The target is a GH-E family nuclease from Gulosibacter bifidus, possibly a single domain of it: MPTHSEGRPLSSNPSNLHKQNSPEADVWHAENRSLHETDLAPTGEPNSYGYDENGIRLPYANDRPKIPLHVIIEVWHRCRGSQLDEIRNGDLALPEPGPNQMYVKLHPHDHSHTNVFEANDARWRIVEWDPNNPMSPRDWDMGHISGHEYWRLRAEYLGEHKDLEYFLKDYLNPENYEVSDPLRNRSHEDELA

The starting design is a 63-residue minibinder: MLYFFLLSAESIKLFLNLGGDDPEIEKIYAKRIKKSGMDKYLKSFSDDEIKKKFLDFYKKYVQ

Predicted structure:
Amino acid sequence: MPTHSEGRPLSSNPSNLHKQNSPEADVWHAENRSLHETDLAPTGEPNSYGYDENGIRLPYANDRPKIPLHVIIEVWHRCRGSQLDEIRNGDLALPEPGPNQMYVKLHPHDHSHTNVFEANDARWRIVEWDPNNPMSPRDWDMGHISGHEYWRLRAEYLGEHKDLEYFLKDYLNPENYEVSDPLRNRSHEDELA
Amino acid sequence: MLYFFLLSAESIKLFLNLGGDDPEIEKIYAKRIKKSGMDKYLKSFSDDEIKKKFLDFYKKYVQ
Repeated sequence: MPTHSEGRPLSSNPSNLHKQNSPEADVWHAENRSLHETDLAPTGEPNSYGYDENGIRLPYANDRPKIPLHVIIEVWHRCRGSQLDEIRNGDLALPEPGPNQMYVKLHPHDHSHTNVFEANDARWRIVEWDPNNPMSPRDWDMGHISGHEYWRLRAEYLGEHKDLEYFLKDYLNPENYEVSDPLRNRSHEDELA
Repeated sequence: MLYFFLLSAESIKLFLNLGGDDPEIEKIYAKRIKKSGMDKYLKSFSDDEIKKKFLDFYKKYVQ
């Protein structure tokens, strides 16, 4: 579900606020600490950010869990199936992709790819991946859908102290991800929500 | 439509066959299997090898 603040062109790079030396950047860093805090000590103040009631660092406070391959496979099949339906229904004006292929939307100013398609006011490229050989390299990312971004989930878990089961249920849910272009996906993770 | 609630038998089969070595994820999956009833999963497996992997996995975390 998009907001009015949907993706701006990456070439203008509005996410650069966090890299500036300014009072606005200082406020931004304070508000977005959960996005990049990675070096918590093993013990700390009880019930503070990243620590349980006994002052012990919570699991995954410094590292995110590795997404299991079965989740990645489920995301691929769902997204490819949905895209095939859109193409076949005429809702997406692209040719039907090959058996282990689907389209990903590119950042508007990403000109690094050949064989780019234009449809539905967007630029697309093909990604190829064999879900029966899931250890093979991927040219796509597990992108978070709106409202389920990792920084939100992390803040709820480490900051608001929702329990580990809550965190993992959301983190492991294939519906919370989409097949996305790495450059486009990573630009969205840098933006303020 | 129900998948964020339900951990399917096919998902568990893939997880058991493809491997997973994160104990916290394994514990969560075992909890969800217990909540749903392990017999439901056993009935869906036709292969004795996967049944054994499933039972060994379940026993490791559900006691």

All structures and effects on binding described here are computed, not measured.

The binder rests on the target through two helices. In the first, S11 hydrogen-bonds to target E74, while L14, F15 and L18 cover target P68, L69, H70 and P134. In the connecting loop, D22 hydrogen-bonds to target Y60. In the second helix, E24, I25 and I28 lie across target Y60, P68, L164, E165, L168 and L172. Binder Y29 hydrogen-bonds to target H70, and K31 forms a salt bridge with target E165.

Does I28F strengthen or weaken the complex with the target?

Result: It is predicted to strengthen it. Isoleucine at this second-helix position touches target E165 and L168. Phenylalanine keeps both and also reaches K169 and L172, so the larger ring probably helps by covering more of that target helix. This mutant becomes the best design so far.

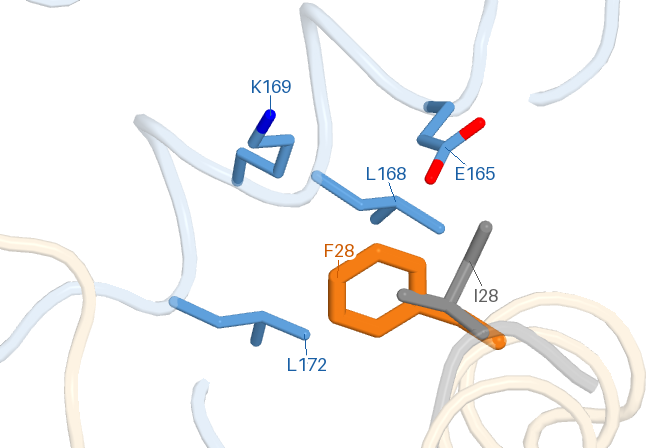
I28F, with the old side chain in gray, the new one in orange, and target E165, L168, K169 and L172 in blue. Each close-up shows one of several predicted models, with close polar atoms joined by dashes; a bond that most other predictions lack is treated as absent in the text.

Should D22P/Y29F go into the affinity-maturation round?

Result: No; it is predicted to undermine binding severely. Proline removes the loop side chain that hydrogen-bonds to target Y60, and phenylalanine lacks the hydroxyl that tyrosine can offer target H70. The mutant cannot be placed reliably on the target, so its contacts are unknown, and neither replacement can be blamed alone.

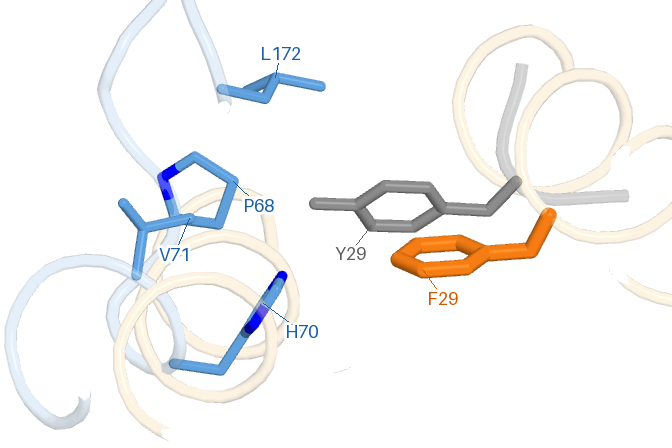
Y29F overlaid on the earlier pose, with target P68, H70, V71 and L172.

What happens to binding in the Y3F/F4I mutant?

Result: It is expected to go up. In the binder's N-terminal loop, Y3 only grazes target N173 and F4 has no lasting contact. Afterward, F3 rests against target H148 and I4 brushes N173, although binder F5 leaves target P174. The loop may sit better overall, but the credit belongs to the pair. Both replacements are carried forward.

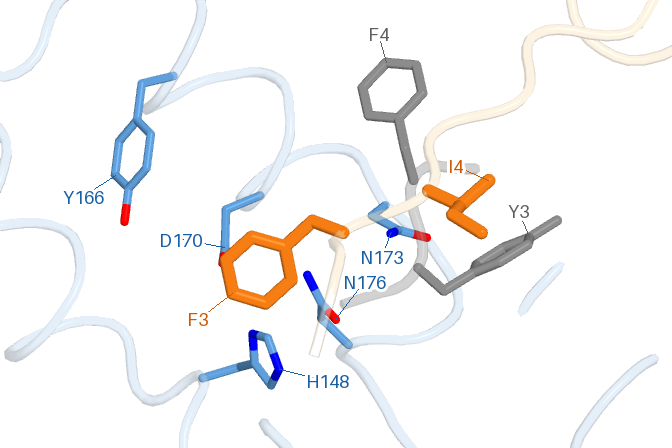
Y3F/F4I near target H148, N173 and N176, with the old binder overlaid on the new pose.

Would F28L help or hurt the interaction with the target?

Result: Hurt, by prediction. Leucine still meets target E165 and L168 but loses K169 and L172. Binder K31 regains its salt bridge to target E165, while F3 and F5 lose target H148 and N173, respectively. Leucine and isoleucine both trail phenylalanine, which suggests that reach matters here. F28 stays.

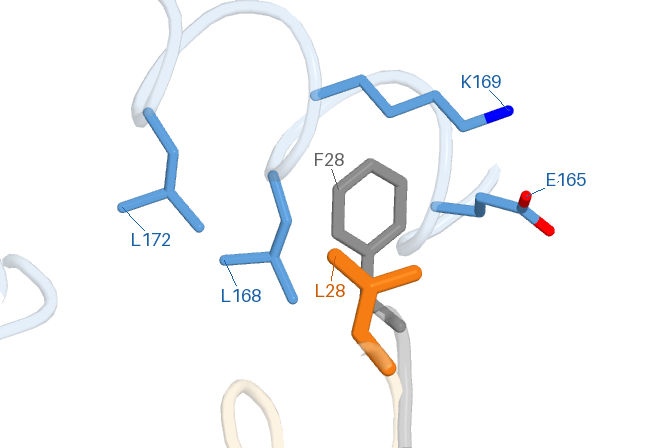
F28L beside target E165, L168, K169 and L172.

Does I4F/L18F make the complex stronger or weaker?

Result: Weaker, as modelled. Restoring F4 gives up the light touch on target N173. In the first helix, F18 adds target H70 and I73 to leucine's L69 and P134. Binder L14 shifts from target H70 to I73 and E74, and F3 and F5 lose target H148 and L172. The ring may crowd its neighbor, but either replacement could be responsible.

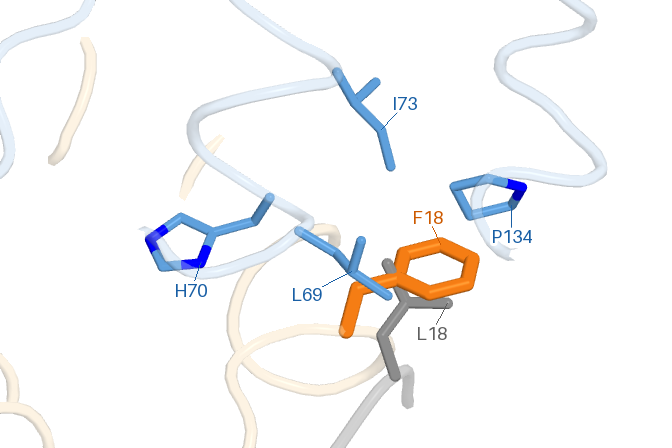
L18F beside target L69, H70, I73 and P134.

Does I25H belong in the affinity-maturation round?

Result: No; computed binding falls sharply. Binder I25, in the second helix, nestles against target P68 and L172, both nonpolar. No dependable pose emerges with histidine, whose flat, polar ring plausibly suits this patch poorly.

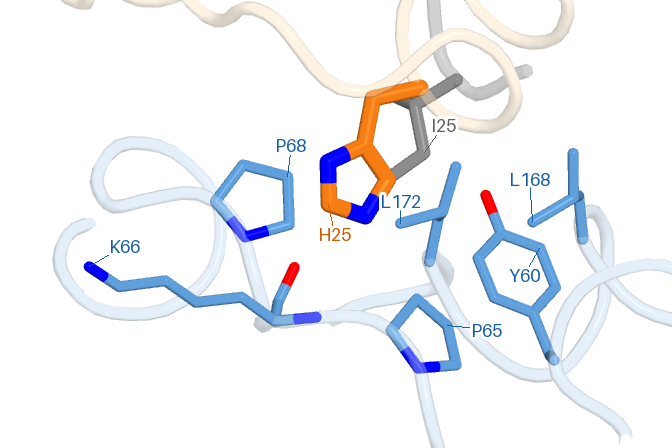
I25H overlaid on the earlier pose, near target P68, L168 and L172.

What happens to binding in the E24K mutant?

Result: It is predicted to drop steeply. Lysine touches the same target residues as glutamate, P59, Y60 and L164, so the local contacts do not explain the drop. Elsewhere, binder F3, F5 and F15 lose target H148, L172 and P68, respectively, while F5 gains P174. A positive charge may be unwelcome at this end of the second helix.

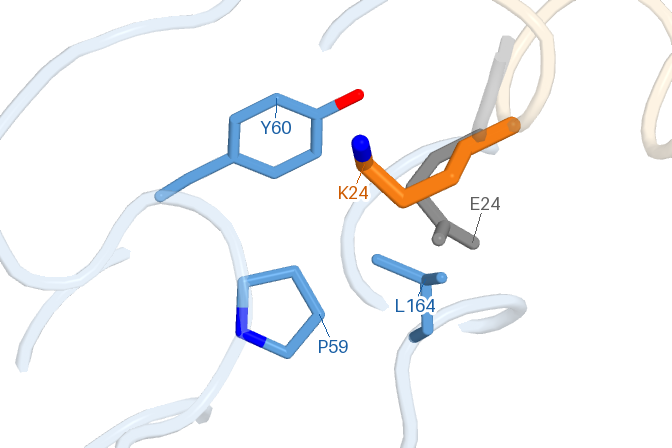
E24K beside target P59, Y60 and L164.

Would D22E help or hurt the interaction?

Result: It is expected to hurt badly. Binder D22 both leans on target Y60 and hydrogen-bonds to it. Glutamate has the same charge and is only one carbon longer, yet the mutant finds no convincing placement. The loop probably depends on aspartate's exact geometry.

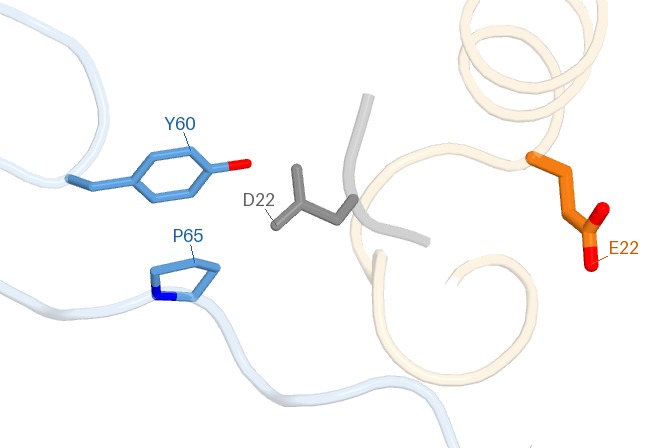
D22E overlaid on the earlier pose, with target Y60 and P65.

Does Y29L strengthen or weaken the complex?

Result: It greatly weakens the modelled complex. From the second helix, Y29 presses against target H70 and L172 and hydrogen-bonds to H70. Leucine has neither the ring nor the hydroxyl, and with the mutant's pose uncertain, it is unclear which loss matters more.

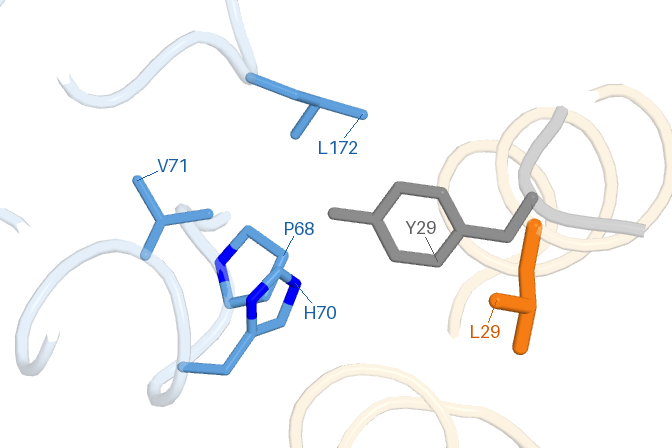
Y29L overlaid on the earlier pose, with target P68, H70, V71 and L172.

Should I25D go into the affinity-maturation round?

Result: No; predicted binding suffers heavily. Aspartate puts a charge where isoleucine meets target P68 and L172. There is no trustworthy pose to inspect, but stripping water from a carboxylate against a nonpolar surface is generally costly and is a likely cause.

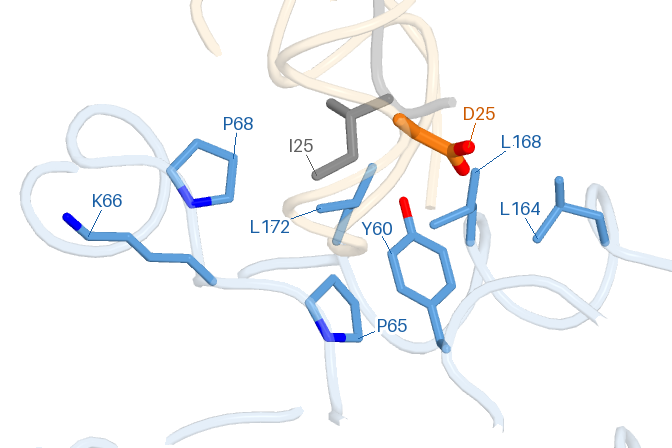
I25D overlaid on the earlier pose, near target P68, L168 and L172.

What happens to binding in the F5L mutant?

Result: It is expected to go down. In the N-terminal loop, F5 lies against target L172 and N173, whereas leucine touches K169 instead. Binder F3 and F15 also lose target H148 and P68. The aromatic ring may help hold the loop in place.

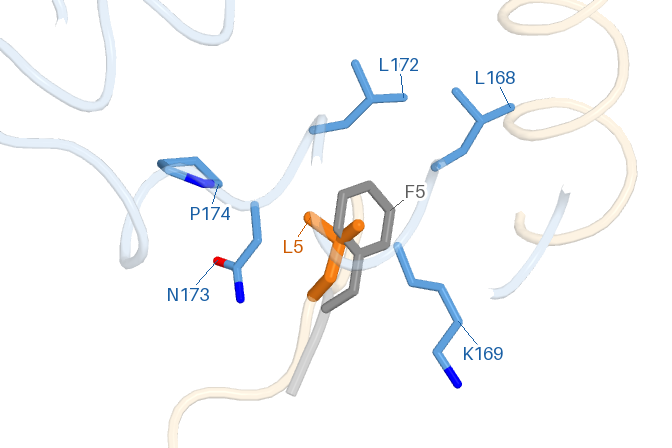
F5L near target K169, L172 and N173.

Would E24L help or hurt the interaction with the target?

Result: Help, by prediction. Leucine keeps the same target neighbors, P59, Y60 and L164. These offer largely nonpolar surfaces, so a hydrophobic side chain probably suits them better than glutamate or lysine does. The best design so far now includes E24L.

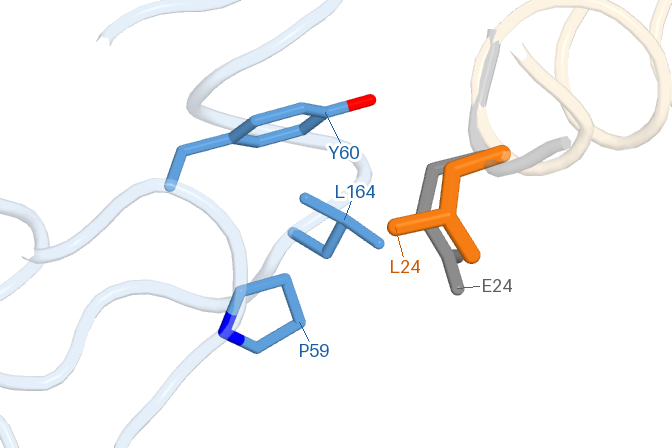
E24L beside target P59, Y60 and L164.

Does L18Y tighten or loosen the complex?

Result: It is predicted to loosen it. Binder L18 now touches only target L69. Tyrosine adds I73, P134 and a backbone-to-backbone hydrogen bond with L69. Binder K31 also pairs with target E165, while F3 loses target H148. Despite the added contacts, a bulky ring here may seat the binder less well.

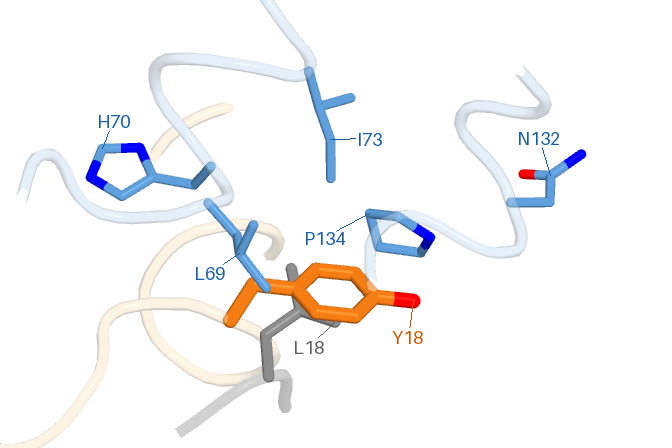
L18Y near target L69, I73 and P134.

Is L18Y/S46T worth taking into affinity maturation?

Result: No; it lowers computed binding. Y18 extends beyond target L69 to H70, I73 and P134, while binder F3 and F5 lose target H148 and L172. Binder position 46, in a loop, makes no lasting target contact as serine or threonine. Since L18Y also fares worse alone, tyrosine is the likelier cause.

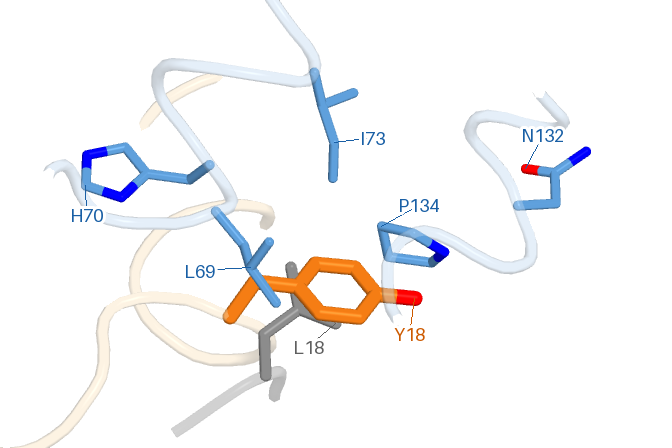
L18Y in the double mutant, near target L69, H70, I73 and P134.

What happens to binding in the I25Q mutant?

Result: It is predicted to fall a long way. Glutamine keeps target P68 and L172 and adds a hydrogen bond to the backbone of K66, while binder F3 and F5 lose target H148 and K169. The new bond apparently cannot repay the cost of burying a polar group, consistent with histidine and aspartate at this position.

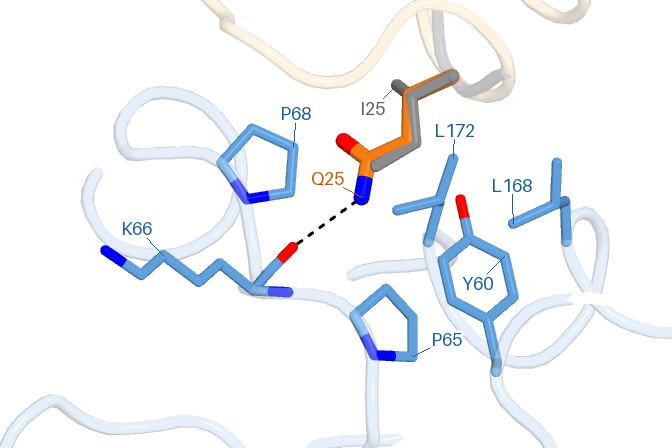
I25Q near target K66, P68 and L172.

Would F15I help or hurt the interaction?

Result: Hurt, as modelled. Both side chains touch target H70 from the first helix, so the contacts leave the difference unexplained. A flat ring may fit against histidine better than a branched chain does.

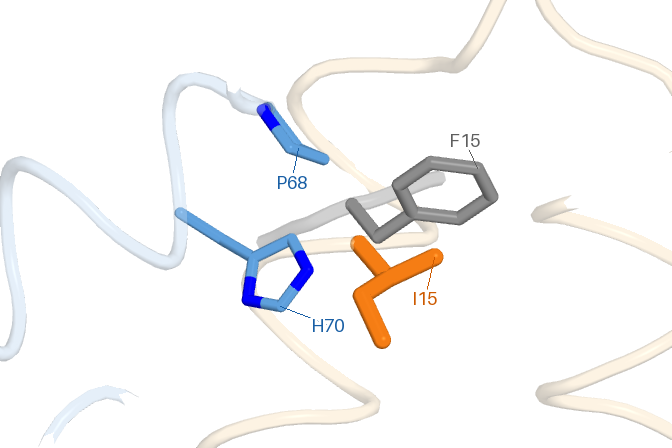
F15I beside target P68 and H70.

The best design overall carries Y3F/F4I/E24L/I28F and is predicted to bind far better than the start, with a confidently modelled interface: MLFIFLLSAESIKLFLNLGGDDPLIEKFYAKRIKKSGMDKYLKSFSDDEIKKKFLDFYKKYVQ

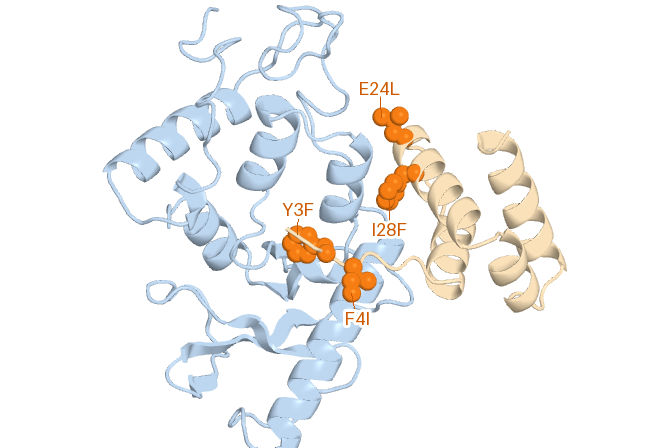
The final complex, with the target in pale blue, the binder in pale orange and the changed side chains as orange spheres.

Against this target, the predictions favor a hydrophobic face on the binder's second helix: leucine at 24 against target P59, Y60 and L164, isoleucine at 25 against P68 and L172, and phenylalanine at 28 spanning E165, L168, K169 and L172. Beside that face, they favor keeping binder D22 and Y29, which hydrogen-bond to target Y60 and H70.

In the first helix, they prefer binder F15 on target H70 and the modestly sized L18 on target L69. In the N-terminal loop, they prefer the F3 and I4 pair together with F5. In the final model, F3 meets target H148 and N176, I4 makes a backbone hydrogen bond to target N173, and F5 covers target K169, L172 and N173.

The predictions argue against polar or charged residues at binder position 25, lysine at 24, a longer acid at 22, aromatic bulk at 18, and aliphatic substitutes for the rings at 5, 15, 28 and 29. Matching the size and chemistry of each target patch appears to count for more than simply adding contacts.